Fitting an antibody to the helices and tail of a Nif11 domain

A surface that mixes greasy side chains with charges and exposed backbone poses a chemical problem: a binder has to cover the nonpolar parts without stranding polar groups away from water. This site, on a Nif11 domain-containing protein from Lentisphaerota, offered such a mixture, with methionines and aromatic rings on its helices and a polar tail beside them.

The target sequence: MSKENIVLFYAHLERDPELRRKAMSFREIYEKQEDVIDAFINFAGKLGYEFTFREFMEHMYSQARERE

The starting antibody Fv: VH: EVQLVESGGGLVQPGGSLRLSCAASGFSSLFYNMHWVRQAPGKGLEWVGLIMQLLGVTIYDPKFQDRATISADNSKNTAYLQMNSLRAEDTAVYYCARDEHGILDYWGQGTLVTVSS VL: DIQMTQSPSSLSASVGDRVTITCRASRDISDYLNWYQQKPGKAPKVLIYYARKLYEGVPSRFSGSGSGTDYTLTISSLQPEDFATYYCLQVYNAPLTFGQGTKVEIK

Structure prediction before any mutation:
Amino acid sequence: MSKENIVLFYAHLERDPELRRKAMSFREIYEKQEDVIDAFINFAGKLGYEFTFREFMEHMYSQARERE
Amino acid sequence: EVQLVESGGGLVQPGGSLRLSCAASGFSSLFYNMHWVRQAPGKGLEWVGLIMQLLGVTIYDPKFQDRATISADNSKNTAYLQMNSLRAEDTAVYYCARDEHGILDYWGQGTLVTVSS
Amino acid sequence: DIQMTQSPSSLSASVGDRVTITCRASRDISDYLNWYQQKPGKAPKVLIYYARKLYEGVPSRFSGSGSGTDYTLTISSLQPEDFATYYCLQVYNAPLTFGQGTKVEIK
């Protein structure tokens, strides 16, 4: 389930400082917040934690209306 | 255990600025969303905004977006709210709250900001 | 923005009474609705999340119900410590929005 993948990914980041540092680096690379979120999701997917932008925003807050 | 302590409130003149702090203990705030909520004297609760700390992503109620900035320093386990161009209607107790899966489960005791001449 | 209309704004009740507070959302919020209790001079405390789930340590006399746009907090037998102001909060979409609050007073 996608919510489980988000939770597992956060737990992995809590245990692994190098992955954590990589995950935190996207805010330094991209100016648009949407691009930061997309990079975070892509990085998680490459590690086997698949979830979509909509699923991530639903996990945080339902229905990301700001994404026109 | 889990605690949040707000600080930085006080008396400010209209047009002024201030920076509120939310110090977390008992957990690493980096892995949680942190919210700011305010309450004017005798009034209801009003959401100001949040930060997703791992990503550095912030979301604001549009009425604050031009003059509020939420940030965090994970080395200090602390989130911040910067407010500029303060007005009398910004007089409120400001709370920070931890977000776990859409639940604002732990709140600080708040810090009072008074905006008056 | 999702408007939350809470009713009543205040009520007076006696210990032992059943109390019902309602929130209506301006659109479907899919059970992303939490209930909070606040006493004077204190921060809010979560009672109910996801419309009906009881937060840890909250007495079982509190319950949540409803769906879609209409949600209800029920206190089955009011106790002296339940005199407080109650708020609903939708966590469906930003900006997050509270109901205006319901003050429960001793009769």
């Amino acid at each position: 389930m996608s919510k489980e993948n988000i939770v597992l990914f956060y737990a992995h980041l809590e245990r692994d400082p190098e992955l954590r540092r990589k995950a935190m680096s996207f805010r330094e690379i991209y100016e648009k917040q949407e691009d930061v979120i997309d990079a975070f999701i892509n990085f998680a997917g490459k590690l086997g934690y698949e979830f979509t932008f909509r699923e991530f925003m639903e996990h945080m807050y339902s229905q990301a209306r700001e994404r026109e | 255990e889990v605690q949040l302590v707000e600080s930085g409130g006080g008396l400010v003149q209209p047009g002024g600025s201030l920076r509120l702090s939310c110090a977390a203990s008992g957990f690493s705030s980096l892995f949680y969303n942190m919210h700011w909520v305010r309450q004017a004297p005798g009034k209801g609760l009003e959401w100001v905004g949040l930060i997703m700390q791992l990503l550095g992503v912030t979301i604001y109620d549009p009425k604050f977006q031009d003059r509020a900035t939420i940030s965090a320093d994970n080395s200090k386990n602390t989130a911040y709210l910067q407010m500029n161009s303060l007005r009398a209607e910004d007089t409120a107790v400001y709370y920070c709250a931890r977000d776990e899966h859409g639940i604002l489960d732990y709140w600080g005791q708040g810090t009072l900001v008074t905006v008056s001449s | 923005d999702i408007q939350m209309t809470q009713s009543p704004s205040s009520l007076s009740a006696s210990v032992g009474d059943r109390v019902t507070i309602t929130c209506r959302a301006s659109r479907d919020i899919s059970d992303y609705l939490n209930w909070y209790q606040q006493k004077p001079g204190k921060a809010p405390k979560v009672l109910i999340y996801y419309a009906r789930k009881l937060y840890e340590g909250v007495p079982s006399r509190f319950s949540g119900s409803g769906s879609g746009t209409d949600y209800t907090l029920t206190i089955s037998s009011l106790q002296p410590e339940d005199f407080a102001t109650y708020y609903c909060l939708q966590v469906y979409n930003a900006p997050l929005t509270f109901g205006q609050g319901t003050k429960v007073e001793i009769k």

The structures and binding effects described here, however plausible, were computed and not measured. Antibody residues are marked HC (heavy chain) or LC (light chain), and unmarked residue numbers belong to the target. Numbering runs sequentially along each chain. Each mutant was made from the best design so far and compared with it.

HC D99L, in CDR-H3, was computed to be favorable and was carried forward. The aspartate had hydrogen-bonded to target Y61 and rested against it, while leucine kept only the packing. Removing a charge beside the ring may have outweighed the lost bond. The pose also shifted, however, letting HC N33 bond to the backbone of M60.

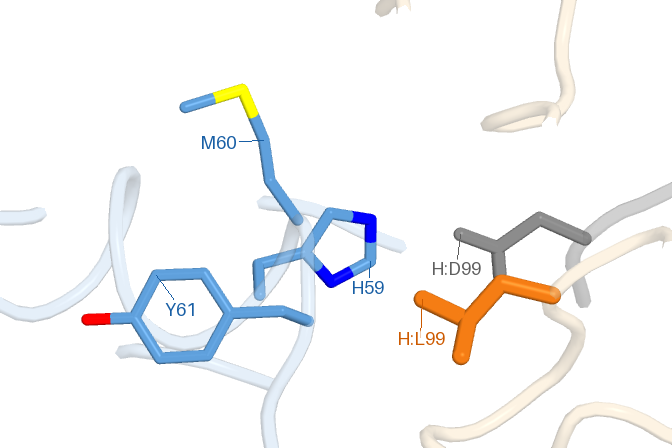
HC D99L near H59, M60 and Y61, with the old side chain gray, the new one orange and target residues blue. In every panel, a dashed line is a polar contact in that particular model; a bond that most other predictions lack is treated as absent in the text.

In CDR-H1, HC F31I made little computed difference and was not kept. Phenylalanine had lain against target L13, E14 and R20. Isoleucine held the first two and traded R20 for Y10, suggesting that a ring was not essential here.

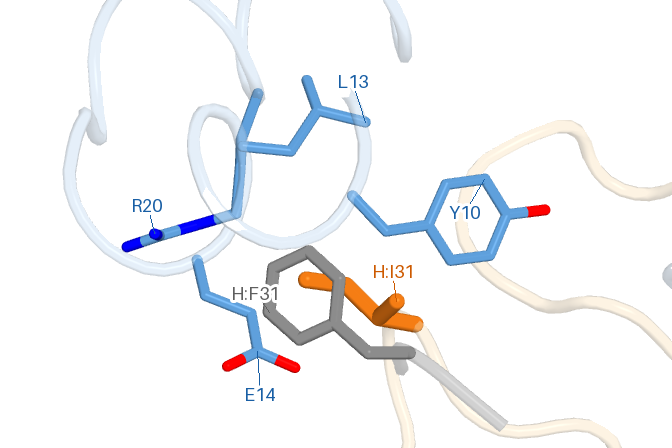
HC F31I with target Y10, L13, E14 and R20.

LC N34S, in CDR-L1, came out neutral and was set aside. Neither asparagine nor serine made steady contact with the target, so there was probably little to gain or lose.

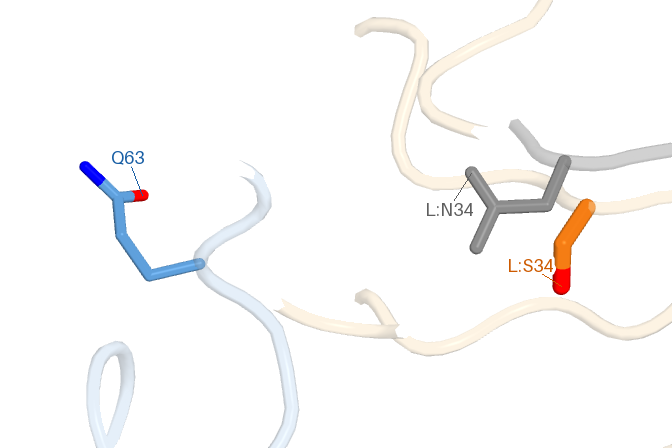
LC N34S with target Q63.

The double mutant HC L54A/LC N34G was computed to be strongly unfavorable. The CDR-H2 leucine had nestled against target M24 and F40, whereas alanine offered only a hydrogen bond from its backbone to R27. The LC position had no steady contact before or after. Lost nonpolar packing was a plausible cause, but glycine could also have loosened the light chain, and neither mutation was tried alone.

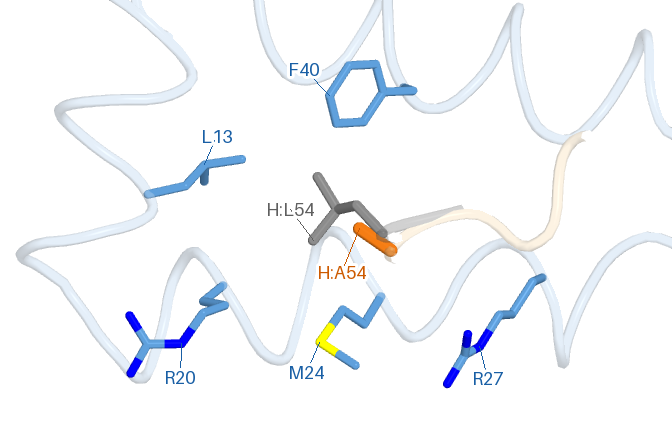
HC L54A with target M24, R27 and F40.

For HC V57S, also in CDR-H2, the computed effect was highly unfavorable. Valine had fitted against target Q33, I37 and M60, and serine only grazed them. A small hydroxyl side chain was apparently a poor replacement for branched hydrocarbon on this largely nonpolar patch.

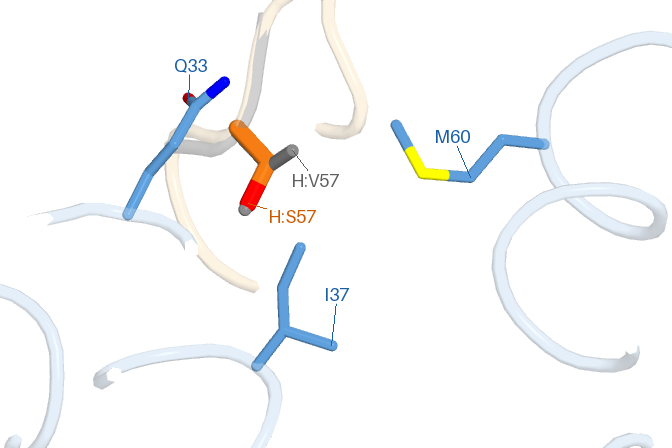
HC V57S with target Q33, I37 and M60.

LC Y32H left the prediction about level and was dropped. Histidine preserved the CDR-L1 tyrosine's contact with target Q63 and added a hydrogen bond to S62. Such a bond can be worth little when it merely replaces one to water.

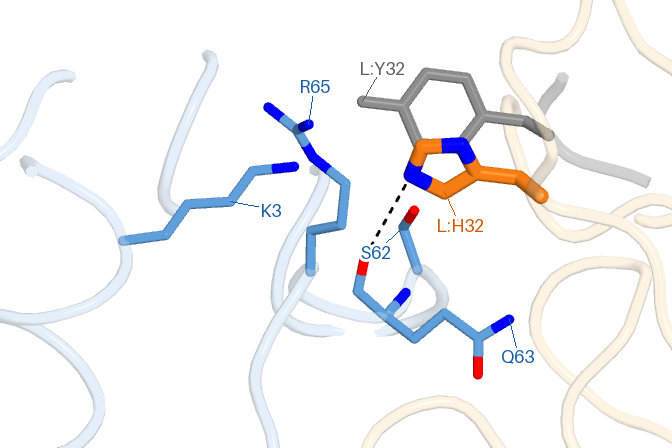
LC Y32H with target S62, Q63 and R65.

HC I103L, in CDR-H3, was computed to be neutral and went no further. Isoleucine had just brushed target R67, and leucine found no lasting contact, as might be expected at the edge of an interface.

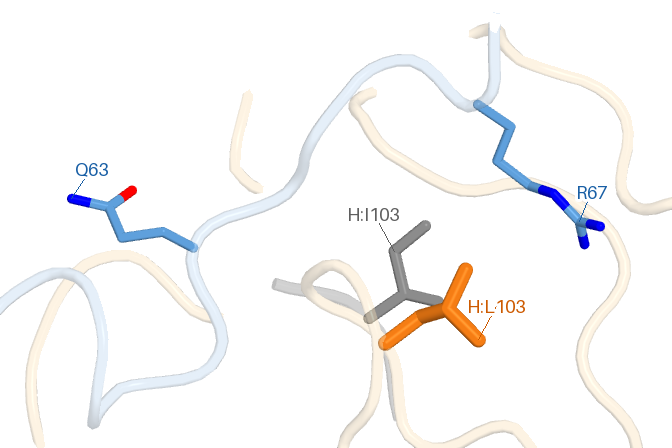
HC I103L with target Q63 and R67.

With HC F31L, the computed result hardly moved, so phenylalanine stayed. Leucine retained target L13 and E14 but let go of R20. Like isoleucine, it seemed to supply enough nonpolar surface to stand in for the ring.

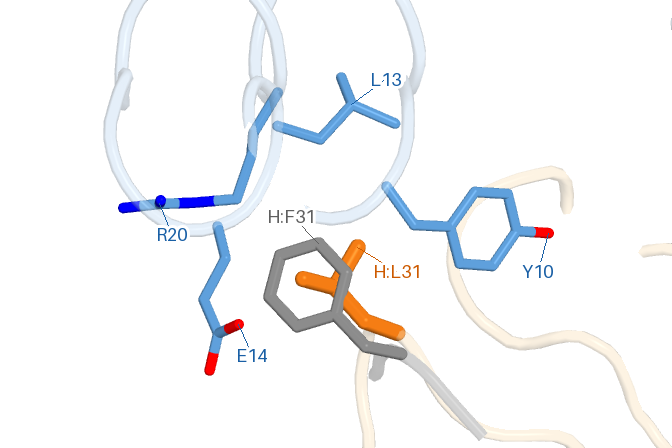
HC F31L with target Y10, L13, E14 and R20.

HC N33F/L99W was computed to be unfavorable. Phenylalanine reached target F56, M57 and M60 but gave up the asparagine's hydrogen bond to the M60 backbone. Tryptophan lay against Y61, as leucine had. The lost bond or crowding from two larger side chains could have been responsible, and the paired mutations left the question open.

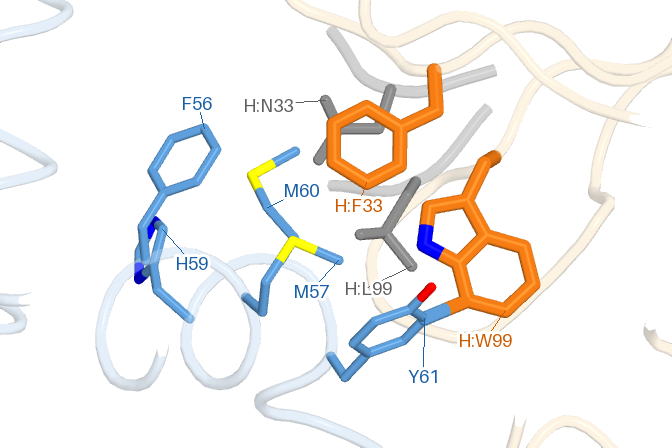
HC N33F/L99W with target F56, M57, M60 and Y61.

HC L50I, in CDR-H2, brought no clear computed change and was left behind. Leucine had touched both target M60 and Y61, while isoleucine touched only M60. Other antibody side chains still surrounded Y61, which may have cushioned the loss.

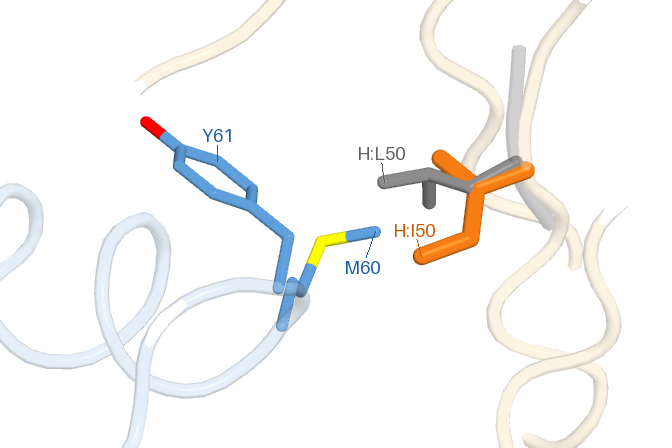
HC L50I with target M60 and Y61.

The computed outcome of HC H35V/L54D was very unfavorable. Valine lost the histidine's contact with target Y61. Aspartate stayed against M24 and formed hydrogen bonds to Y10 and, through its own backbone, to R27, but it lacked the leucine's contact with F40. Those bonds may not have repaid the cost of putting a charge in greasy surroundings. Both mutants that replaced HC L54 fared badly, though each carried a second mutation that could share the blame.

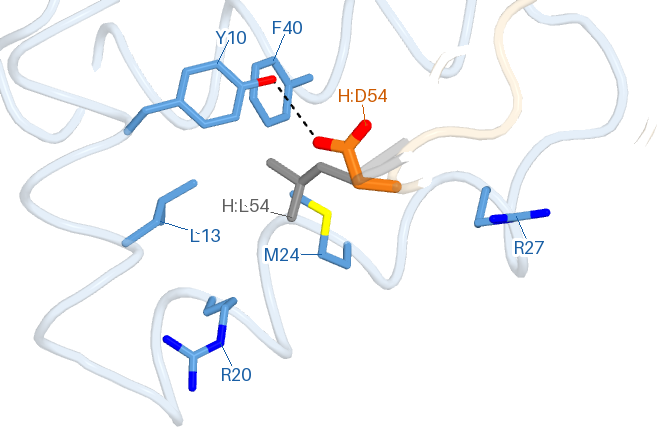
HC L54D with target Y10, M24, R27 and F40.

HC L55K, in CDR-H2, was computed to be unfavorable by a wide margin. Leucine had sat among target V36, F40 and F56. The mutant could not be placed reliably, so its contacts were unknown, but that nonpolar cluster offered no obvious partner for a charged amine.

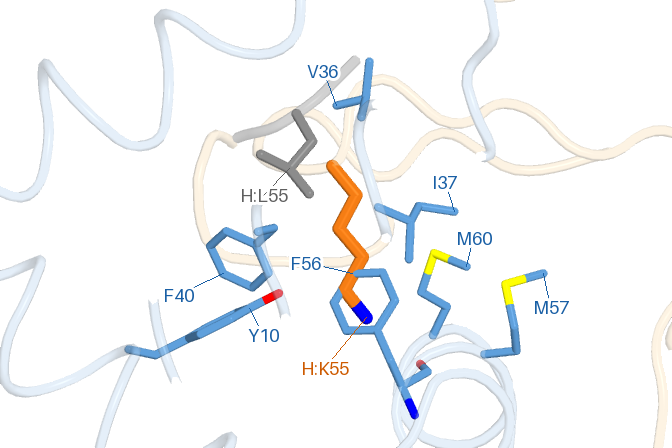
HC L55K laid onto the earlier design's pose, with target V36, I37, F40 and F56.

HC F31K gave an unfavorable computed result. Lysine formed a salt bridge with target E14 but abandoned the phenylalanine's contacts with L13 and R20. The tolerated isoleucine and leucine had also lost R20 while keeping L13, so nonpolar contact with L13 appeared to matter more than pairing charges.

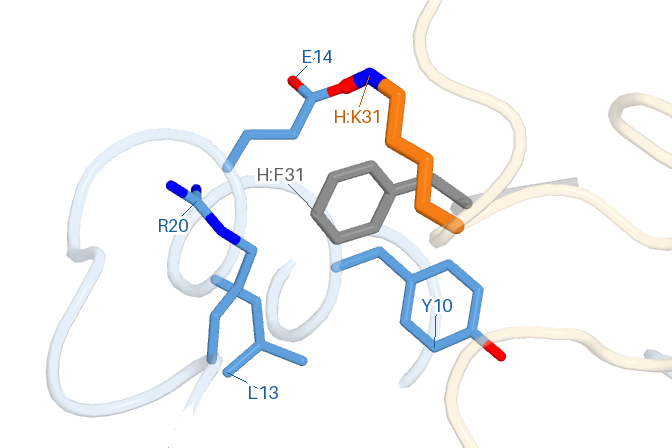
HC F31K with target Y10, L13, E14 and R20.

In CDR-L3, LC V91N was computed to be favorable, and it joined HC D99L in the best design so far. Valine had simply leaned on target S62. Asparagine hydrogen-bonded to the backbone of Y61 and to Q63, while its own backbone bonded to S62. An amide can both donate and accept hydrogen bonds, which probably suited the polar groups exposed where the helix ended.

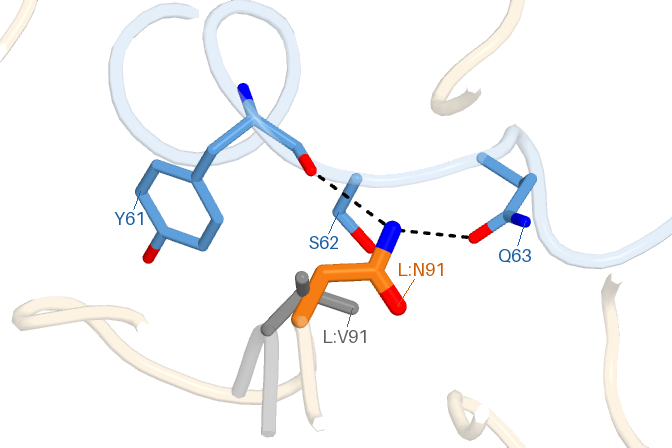
LC V91N with target Y61, S62 and Q63.

LC L96K, in the same loop, was computed to be unfavorable. Lysine exchanged the leucine's packing against target Y61 for a hydrogen bond to that residue's backbone. HC H35 also lost its contact with Y61 and its bond to the M60 backbone. The new bond seemingly could not make up for disturbing the enclosure around the ring.

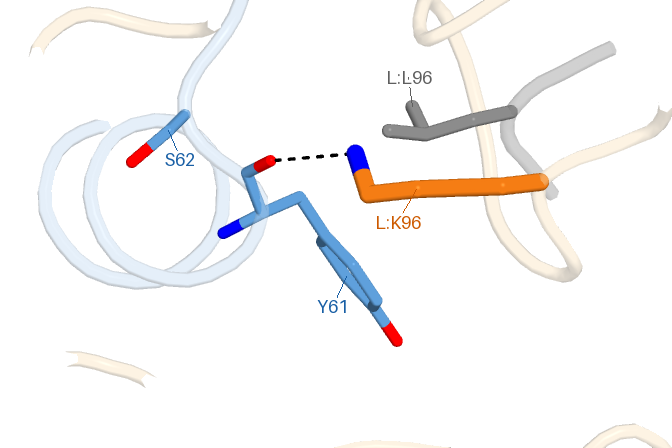
LC L96K with target Y61 and S62.

LC Y50W, in CDR-L2, was roughly neutral in the prediction and was not adopted. Tyrosine had scarcely reached target Q63, whereas tryptophan lay against Q63 and R65. Elsewhere, HC N33 lost its bond to the M60 backbone, perhaps offsetting any gain.

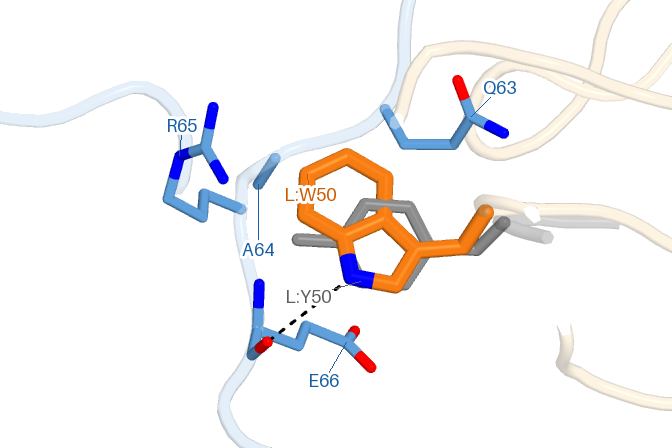
LC Y50W with target Q63, A64, R65 and E66.

HC F31I/N33Y was computed to be favorable, and both mutations were kept. Isoleucine packed against target Y10 and L13 and bonded through its backbone to E14, giving up the phenylalanine's contact with R20. Tyrosine replaced the asparagine's bond to the M60 backbone with bonds to Y10 and H59, and it packed against all three. HC F31I alone had been neutral in an earlier design, which pointed to the tyrosine or to the combination as the source of the gain. Unlike the phenylalanine tried at HC position 33, tyrosine offered a hydroxyl as well as a ring, although the two mutants differed elsewhere too.

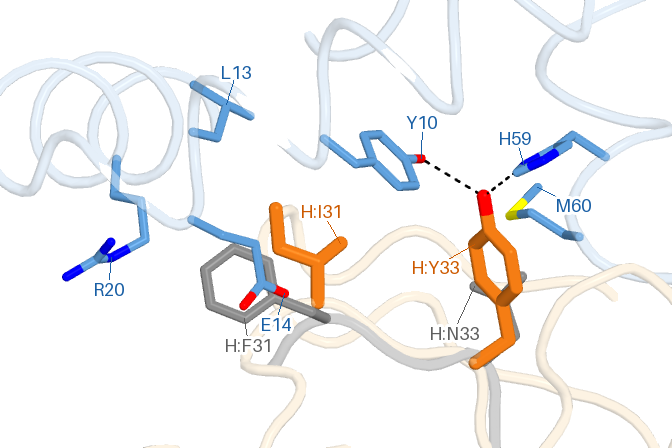
HC F31I/N33Y with target Y10, L13, E14, H59 and M60.

LC Y32R produced no appreciable computed change and was not retained. By now the tyrosine touched target S62 and Q63 and bonded to the backbones of Q63 and R65. Arginine kept only the Q63 bond. A new bond from the HC G102 backbone to Q63 may have compensated, but the contacts did not fully explain the tie.

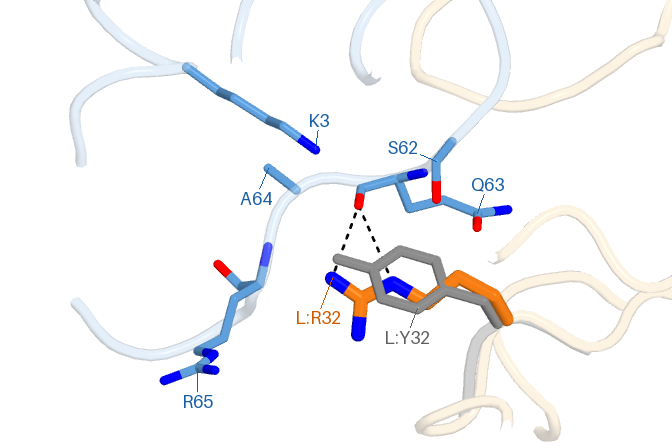
LC Y32R with target S62, Q63, A64 and R65.

The best design overall carried HC F31I/N33Y/D99L and LC V91N. It was computed to be far more favorable than the starting antibody, and its interface was predicted with confidence.

Its sequence: VH: EVQLVESGGGLVQPGGSLRLSCAASGFSSLIYYMHWVRQAPGKGLEWVGLIMQLLGVTIYDPKFQDRATISADNSKNTAYLQMNSLRAEDTAVYYCARLEHGILDYWGQGTLVTVSS VL: DIQMTQSPSSLSASVGDRVTITCRASRDISDYLNWYQQKPGKAPKVLIYYARKLYEGVPSRFSGSGSGTDYTLTISSLQPEDFATYYCLQNYNAPLTFGQGTKVEIK

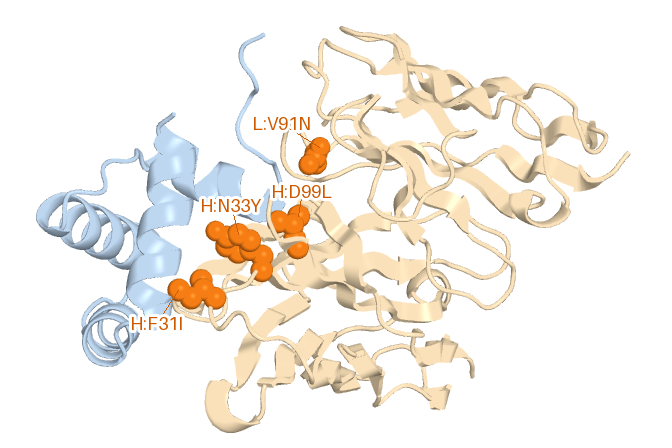
The whole final complex, with the target pale blue, the antibody pale orange and side chains that differ from the start as orange spheres.

The predictions favored a binder that met the greasy face of the helices with nonpolar side chains: HC L55 against target A23, V36 and F40, HC V57 against I37 and M60, and probably HC L54 against M24. HC position 31 accepted phenylalanine, leucine or isoleucine beside L13. Target Y61 was best served by a mostly nonpolar enclosure that included HC L99, HC H35 and LC L96.

Polar groups were favored where they were uncharged and combined hydrogen bonding with packing, as with the HC Y33 hydroxyl beside Y10 and H59 and the LC N91 amide at the Y61 backbone. Swaps at LC positions 32 and 50, along the tail, made little difference. The predictions argued against putting small polar or charged side chains on the nonpolar patch under CDR-H2, and against trading the packing on L13 or Y61 for a lone salt bridge or hydrogen bond.